Scientist: The target is UPF0102 protein SFBNYU_009020 from unclassified Candidatus Arthromitus, possibly just one domain of it: MTTKDIGNLGEILAVKVLLNKNFKIINKNFRSKRGEIDIICSKDNVISFVEVKSICMFKNNFILEPREQINNRKIFKIRNTANYFLTINNLNNIFYKFDLMEIKFWGNKKYSYNYIENIF

The starting nanobody, numbered sequentially along its chain, is: QVQLVESGGGLVQAGGSLRLSCAASGSTFSAVLPGWYRQAPGKQRELVATIYLNGDTEYADSVKGRFTISRDNAKNTVYLQMNSLKPEDTAVYYCRHLYYLGGSLDLYWGQGTQVTVSS

Here is the predicted structure of the unmutated complex.
């Protein structure tokens, strides 16, 4: 299983977790000239812009704090891309938030997640 | 209550063309984010094309250059022109629209239309 395969599976699992939490998926891998957002979803008329991080626990015993996984340059790109999404869809008056979905792989097809709302 | 109805699917030879239509009823308002999705047997539903309110479009890599999404707001209809069809395009095609009305954000799906591309 390659790093690319782990990332792709992590996004699939993130969608499953969000659906089980009664989110509706609006977009995946939304891109602009300024950046990319992994998942755009909504619940209770609030849009969540979700960053997905996949961590392979059987290959890496070192775990960063969730906020340490997103640097200021990445935050800037995510905010700009979210603003673009809202503007081109005339959604400027909707409530929105920025979330982190951490998917941890333990081997033998086992995974766990940590979903952190309003990470920034 | 919005209802989405797809039409224009069917059986076509490889290299052929089809035009799908998605007519929306039950609302006079245009969709915020219309799009086309497809699902082949045993596979996850995937985005094929979407058209944003500003006219920008997005396509799956597998269909770029072959498929074109468009909208006619007067007819409340979204189209997918599919050219140079391949057997791997065989799937049920669904339209999906996002609406934002009165502070409510709602997604609607059509029932789907079968597209079968024979070799």
């Amino acid at each position: 299983m390659t790093t690319k395969d782990i990332g792709n599976l992590g996004e699939i699992l993130a969608v499953k977790v969000l659906l089980n939490k009664n989110f509706k998926i609006i977009n995946k891998n939304f891109r602009s000239k300024r950046g990319e957002i992994d998942i755009i979803c909504s619940k209770d008329n609030v849009i969540s812009f979700v960053e997905v991080k996949s961590i392979c626990m059987f290959k890496n015993n070192f775990i960063l704090e969730p906020r340490e996984q997103i640097n200021n340059r990445k935050i800037f790109k995510i905010r700009n891309t979210a603003n673009y999404f809202l503007t081109i869809n005339n959604l400027n008056n909707i409530f929105y938030k920025f979330d982190l979905m951490e998917i941890k792989f333990w081997g033998n097809k086992k995974y766990s997640y940590n979903y952190i709302e309003n990470i920034f | 209550q919005v209802q989405l109805v797809e039409s224009g699917g069917g059986l076509v030879q490889a290299g052929g063309s089809l035009r799908l239509s998605c007519a929306a009823s039950g609302s006079t308002f245009s969709a915020v984010l219309p799009g086309w999705y497809r699902q082949a047997p045993g596979k996850q539903r995937e985005l094929v094309a979407t058209i944003y309110l500003n006219g920008d479009t997005e396509y799956a890599d597998s269909v770029k250059g072959r498929f074109t999404i468009s909208r006619d707001n007067a007819k409340n209809t979204v189209y997918l022109q599919m050219n140079s069809l391949k057997p791997e395009d065989t799937a049920v095609y669904y339209c999906r629209h996002l609406y934002y009305l009165g502070g409510s954000l709602d997604l609607y799906w059509g029932q789907g239309t079968q597209v079968t591309v024979s070799s």

Colleague: All structures and binding changes here are computed predictions, not measurements.

Scientist: The first variant changes the binder's Phe29 to Leu and Val32 to Thr in CDR1, and Gly103 to Arg in CDR3. Phe29 has no stable contact, Val32 rests on target Asn89, and Gly103 grazes target Asn45. What happens?

Colleague: The predicted effect is positive, making this the incumbent. Leu29 stays uninvolved and Thr32 still meets Asn89. Arg103 hydrogen-bonds to the target's Asn93 backbone and lies against its Phe95, while binder Tyr100 gains a bond to the target's Ile94 backbone. Arginine's reach may help, though no substitution is isolated.

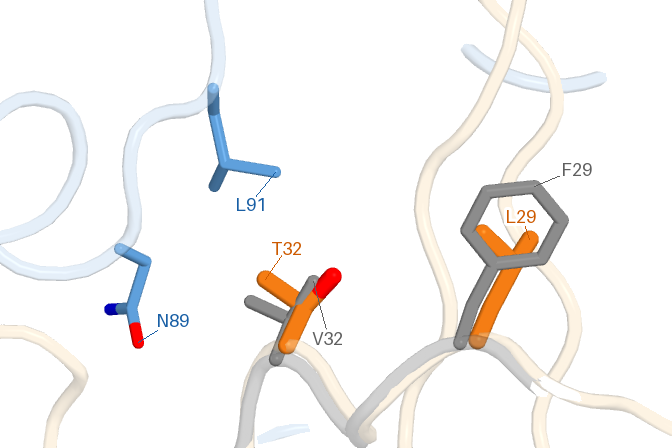
Val32 to Thr and Phe29 to Leu, with old side chains gray, new ones orange, and target Asn89 and Leu91 blue. Dashes in these pictures mark polar contacts in a single prediction; the description keeps to bonds found in a majority of the models.

Scientist: What about Leu33 to Ile in CDR1, where leucine packs against Phe85 of the target's helix?

Colleague: The predicted effect is strongly negative, with no reliable binding mode. Branching nearer the backbone might disturb the fit in this setting.

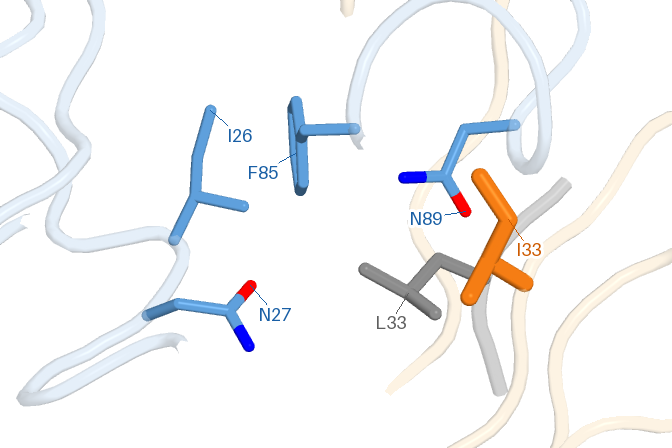
Leu33 to Ile, with target Ile26, Asn27, Phe85 and Asn89.

Scientist: Now combine Leu33 to His with Tyr100 to Val and Leu105 to Gly in CDR3. On the target, Leu33 touches Phe85, and Tyr100 covers Leu91 and Ile94 while bonding to the Asn92 and Ile94 backbone. Leu105 meets target Ile47 and Ile94, its backbone bonding to Asn45.

Colleague: This has a strongly negative predicted effect, and the model cannot place the binder confidently. Lost hydrophobic packing is a plausible cause, but the blame can't be divided.

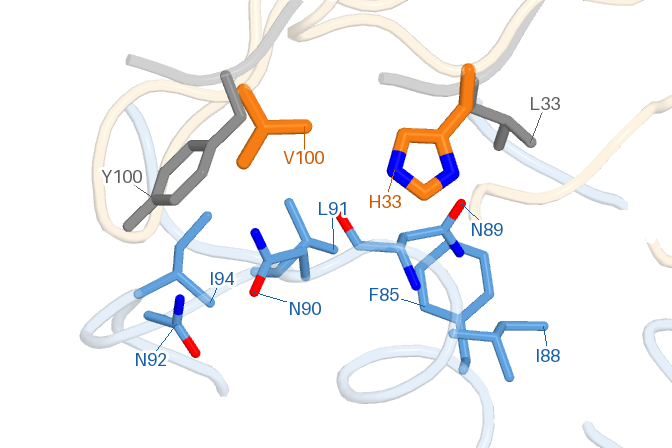
Tyr100 to Val and Leu33 to His, overlaid on the earlier pose, with target Phe85, Leu91 and Ile94.

Scientist: Binder Leu107, in CDR3, leans on target Lys24. How does Leu107 to Glu fare?

Colleague: The prediction is sharply negative, with no dependable pose. A salt bridge might seem available, but leucine probably uses the lysine's nonpolar stem, which suits a carboxylate poorly.

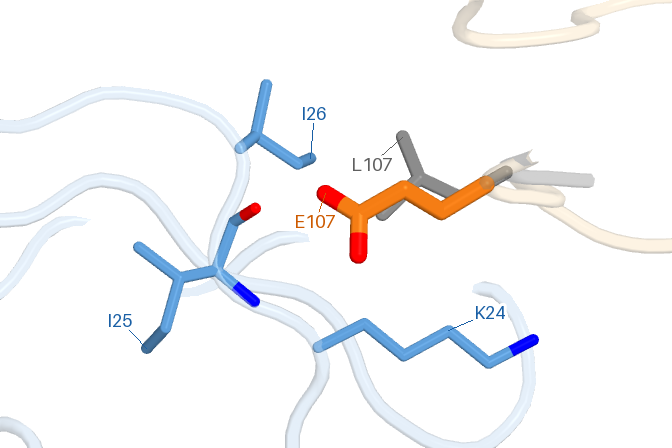
Leu107 to Glu, overlaid on the earlier pose, with target Lys24, Ile25 and Ile26.

Scientist: And Glu58 to Gln in CDR2? The glutamate only brushes the target strand at Asn27, Asn29 and Phe30.

Colleague: The predicted effect is about neutral, so the incumbent stays. Gln58 hydrogen-bonds to target Asn27 and the backbone of Lys28 and Asn29. Its amide can donate bonds as well as accept them, yet that brings no clear gain here.

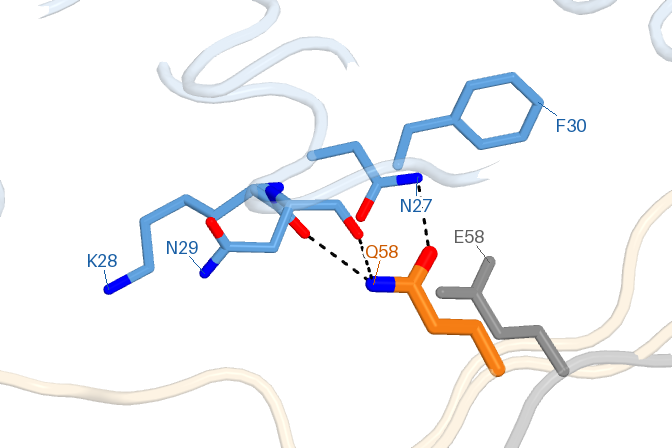
Glu58 to Gln, with target Asn27, Lys28, Asn29 and Phe30.

Scientist: Take Leu33 to Thr, Asp56 to Ala and Leu105 to Met. Asp56, in CDR2, hydrogen-bonds to target Tyr84, and the leucines sit on target Phe85 and on Ile47 and Ile94, respectively.

Colleague: Together their predicted effect is very negative, and the pose is uncertain. Alanine cannot keep the side-chain bond and both hydrophobic contacts are altered, so any of these could be responsible.

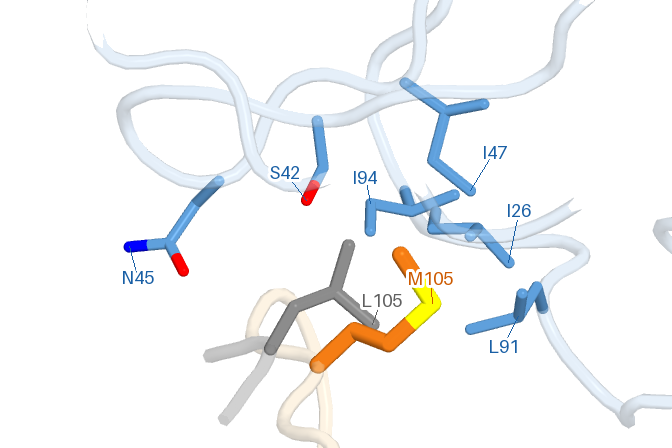
Leu105 to Met, with target Asn45, Ile47, Leu91 and Ile94.

Scientist: What does Leu105 to Thr do alone, at that contact with target Ile47 and Ile94?

Colleague: Its predicted effect is strongly negative, leaving no convincing pose. Threonine is shorter and more polar, so this patch seems to depend on leucine's shape and hydrophobicity.

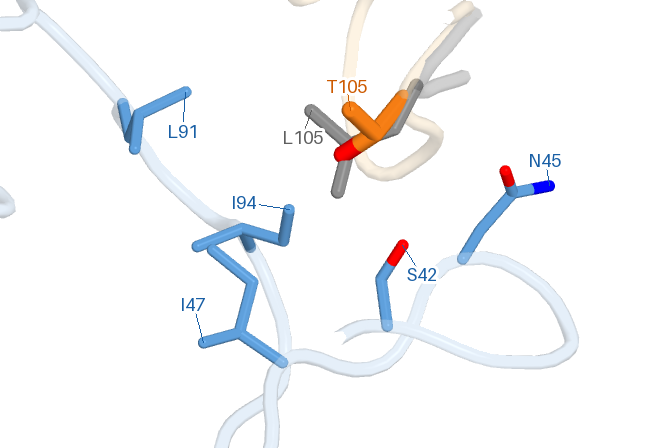
Leu105 to Thr, overlaid on the earlier pose, with target Asn45, Ile47 and Ile94.

Scientist: Next door, binder Ser104 hardly reaches target Asn45. Suppose we take Ser104 to Arg?

Colleague: The model predicts a large negative effect and no trustworthy pose. So faint a contact doesn't explain that; perhaps the loop cannot accommodate the bulk or charge.

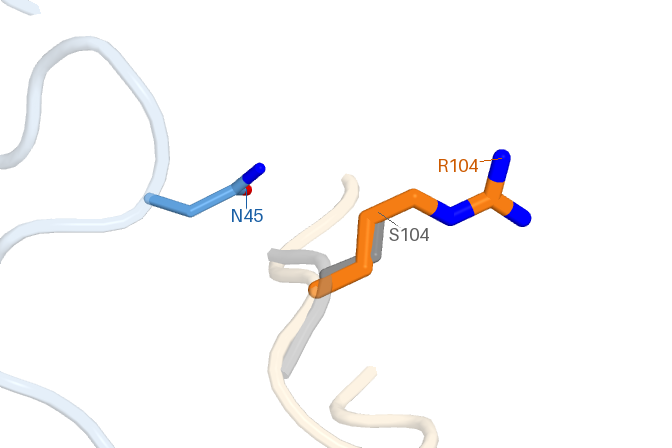
Ser104 to Arg, with target Asn45.

Scientist: What about pairing Leu33 to Ile with Glu58 to Gln? Leu33 is on target Phe85, and Glu58 skims the target strand around Asn27.

Colleague: The predicted effect is positive, and the pair joins the incumbent. Ile33 packs against target Phe85 and Asn89, and Gln58 bonds to target Asn27 and the Lys28 backbone. The backbone of binder Leu53 gains a bond to target Asn89, although binder Lys64 now sits near the like-charged target Arg31. Neither substitution helps alone, so they may cooperate, but the contacts don't show how.

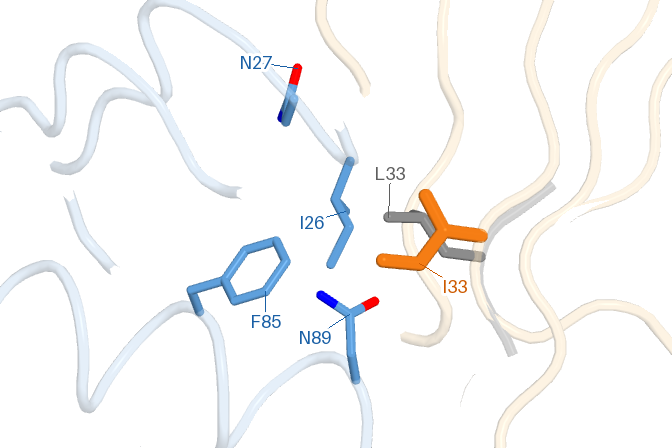
Leu33 to Ile, with target Ile26, Asn27, Phe85 and Asn89.

Scientist: In CDR2, consider Tyr52 to Ile, Leu53 to Tyr and Asn54 to Trp. Tyr52 bonds to target Asn27 and touches Phe30, Ile88 and Asn89. Leu53 lies on target Asn89 and Asn90, Asn54 on target Ile88, and their backbones bond to Asn89 and Ile88, respectively.

Colleague: That is strongly negative in the prediction, with no settled pose. Removing one ring and adding bulky ones beside it may spoil the fit against the helix end.

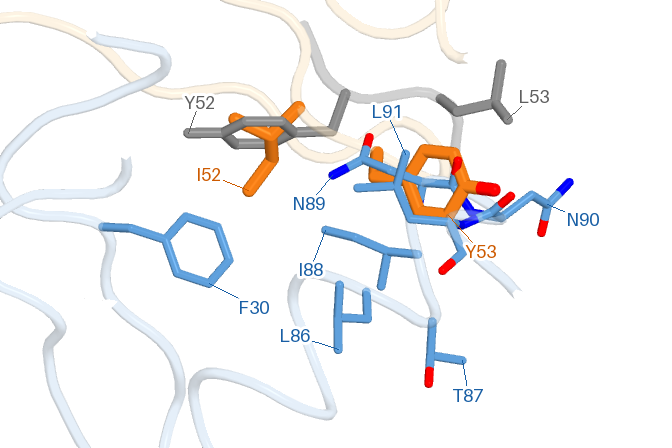
Leu53 to Tyr and Tyr52 to Ile, overlaid on the earlier pose, with target Phe30, Ile88, Asn89 and Asn90.

Scientist: And Tyr52 to Phe alone, at the position that bonds to target Asn27 and packs between strand and helix?

Colleague: A positive predicted effect makes this the incumbent. Phe52 loses the hydrogen bond but packs against target Asn27, Phe30, Ile88 and Asn89. The ring seems to be what matters, and binder Gln58 still offers Asn27 a polar partner.

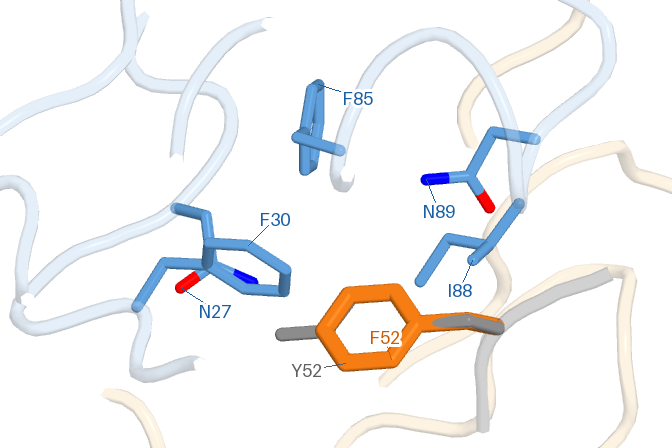
Tyr52 to Phe, with target Asn27, Phe30, Phe85, Ile88 and Asn89.

Scientist: Suppose we revert Thr32 to Val, Gln58 to Glu and Arg103 to Gly. Thr32 now just grazes target Asn89, Gln58 bonds to the target strand from Asn27 to Asn29, and Arg103 bonds to and rests on target Asn93.

Colleague: The predicted effect is negative. Val32 packs against target Asn89 and Leu91, but Glu58 and Gly103 make only glancing contact, and binder Tyr100 loses its bond to the target's Asn92 backbone. The lost hydrogen bonds probably outweigh the added packing.

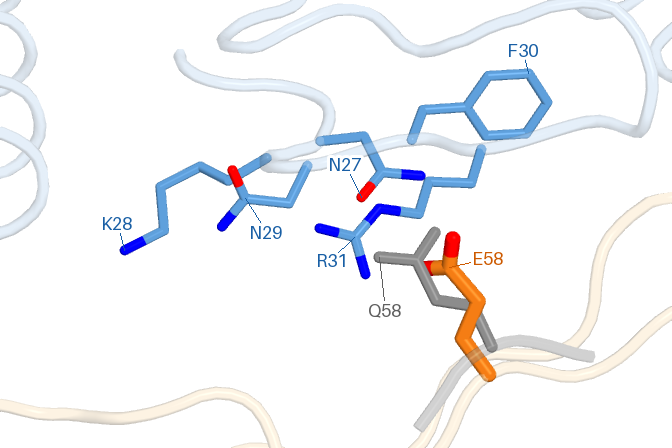
Gln58 to Glu, with target Asn27, Lys28, Asn29, Phe30 and Arg31.

Scientist: How about Leu53 to Ile, where leucine lies on target Asn89 and Asn90 and bonds to Asn89 through its backbone?

Colleague: It comes out strongly negative in the prediction. Ile53 keeps the packing but loses the bond. Binder Asn54 also loses its backbone bond to target Ile88, and Phe52 leaves target Asn27. Isoleucine's branching may shift CDR2.

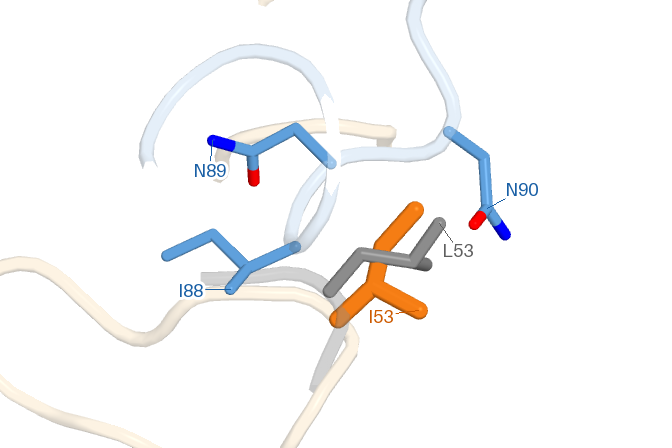
Leu53 to Ile, with target Ile88, Asn89 and Asn90.

Scientist: Then Leu53 to Arg with Tyr100 to Asn? Leu53 meets target Asn89 and Asn90, while Tyr100 covers target Leu91 and Ile94 and bonds to the Asn92 backbone.

Colleague: Here the predicted effect is negative. Arg53 keeps the backbone bond and packing at target Asn89 but leaves Asn90, and Asn100 touches only target Leu91. Binder Arg103 gains a backbone bond to target Asn45, apparently too little to offset the reduced coverage.

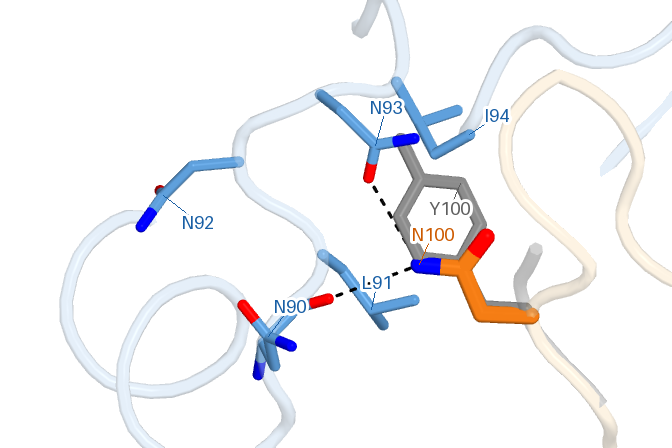
Tyr100 to Asn, with target Asn90, Leu91, Asn92, Asn93 and Ile94.

Scientist: Binder Asp56 hydrogen-bonds to target Tyr84. What comes of Asp56 to Leu?

Colleague: A large negative effect is predicted. Leu56 packs against Tyr84 but cannot accept a bond from its hydroxyl, which suggests that the polar pairing matters.

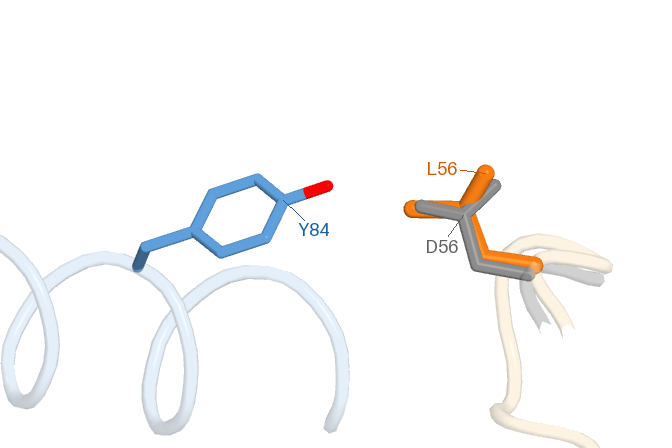
Asp56 to Leu, with target Tyr84.

Scientist: And Leu53 to Asp together with Asp56 to Leu, changing the contacts with target Asn89 and Asn90 and with Tyr84?

Colleague: The predicted effect is heavily negative, with no reliable pose. Leu56 is costly even alone, so Asp53's share is unclear.

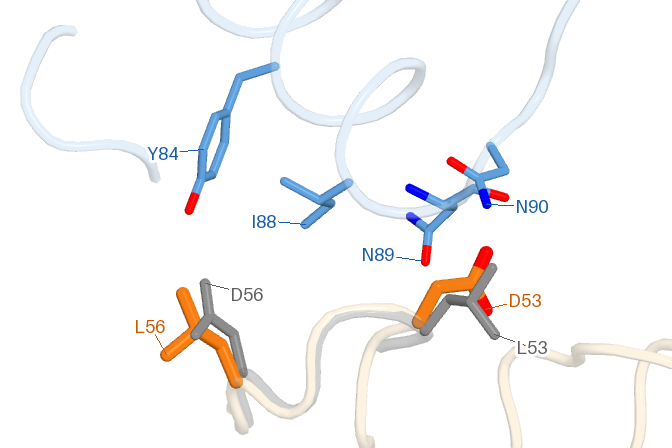
Leu53 to Asp and Asp56 to Leu, overlaid on the earlier pose, with target Tyr84, Ile88, Asn89 and Asn90.

Scientist: What about Phe52 to Tyr with Leu105 to Val? Phe52 touches target Asn27, Phe30, Ile88 and Asn89. Leu105 rests on target Ile47 and Ile94, its backbone bonding to Asn45.

Colleague: Strongly negative, the model predicts, and the binder's placement is uncertain. Earlier designs hold their pose with Tyr52, so the shorter Val105 is the likelier cause.

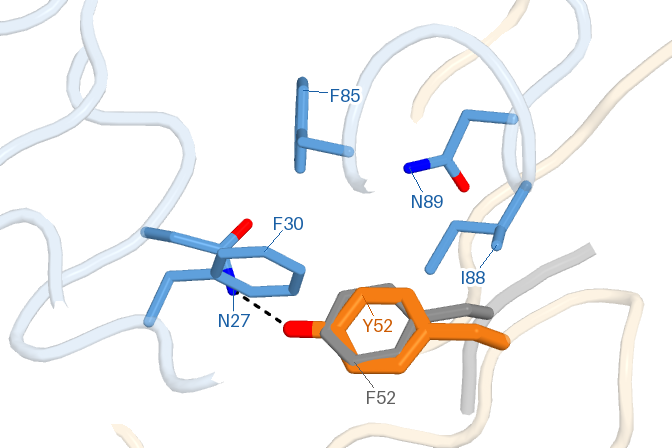
Phe52 to Tyr, with target Asn27, Phe30, Phe85, Ile88 and Asn89.

Scientist: Consider Thr32 to Ile, Leu98 to Tyr and Ser104 to Thr. Leu98, in CDR3, packs against target Ile26, while Thr32 and Ser104 only brush target Asn89 and Asn45, respectively.

Colleague: Their predicted effect is strongly negative. Ile32 reaches target Leu91, Tyr98 stays on Ile26, and Thr104 still grazes Asn45. Binder Tyr100 gains a bond to the target's Ile94 backbone, but Arg96 loses its bond to the target's Ile25 backbone and Phe52 leaves target Asn27. The added bulk may displace the binder from the strand.

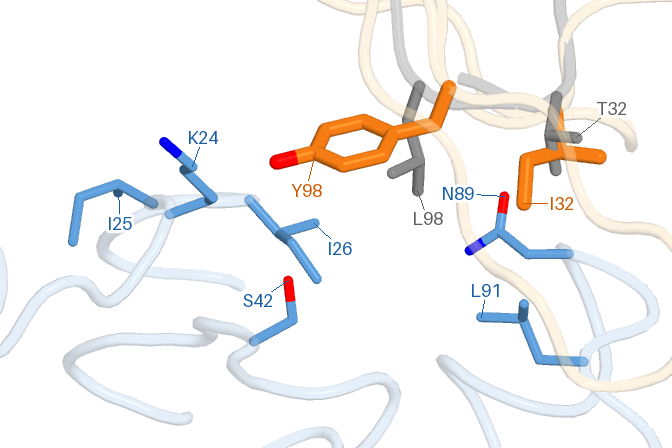
Leu98 to Tyr and Thr32 to Ile, with target Ile25, Ile26, Asn89 and Leu91.

Scientist: Which design is best overall?

Colleague: The incumbent carrying Phe29 to Leu, Val32 to Thr, Leu33 to Ile, Tyr52 to Phe, Glu58 to Gln and Gly103 to Arg. Its modelled interface is confident, and its predicted binding is far better than the start's. Its sequence is: QVQLVESGGGLVQAGGSLRLSCAASGSTLSATIPGWYRQAPGKQRELVATIFLNGDTQYADSVKGRFTISRDNAKNTVYLQMNSLKPEDTAVYYCRHLYYLGRSLDLYWGQGTQVTVSS

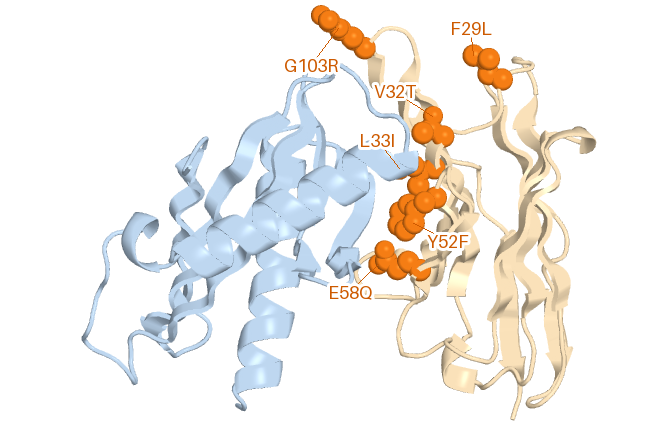
The final complex, with the target pale blue, the binder pale orange, and side chains differing from the start as orange spheres.

Scientist: So what does this target want from a binder?

Colleague: The predictions favor hydrophobic side chains of the right shape: Phe52 between target Phe30 and Ile88, Leu53 at the helix end, Tyr100 over target Leu91 and Ile94, Leu105 on target Ile47 and Ile94, and Leu98 and Leu107 on target Ile26 and Lys24. Binder Ile33 suits target Phe85, but is favored only alongside Gln58.

They also favor hydrogen-bonding side chains: Asp56 for target Tyr84, and Gln58, Arg96 and Arg103 for the target's exposed backbone. In the framework, Tyr37 and Gln44 bond to the backbone of target Ile26 and Ile12, though neither is varied.

They disfavor shortening Leu105, putting glutamate at binder position 107 or arginine at 104, replacing Asp56 with a nonpolar residue, and disturbing CDR2's backbone bonds, even by a substitution as small as Leu53 to Ile.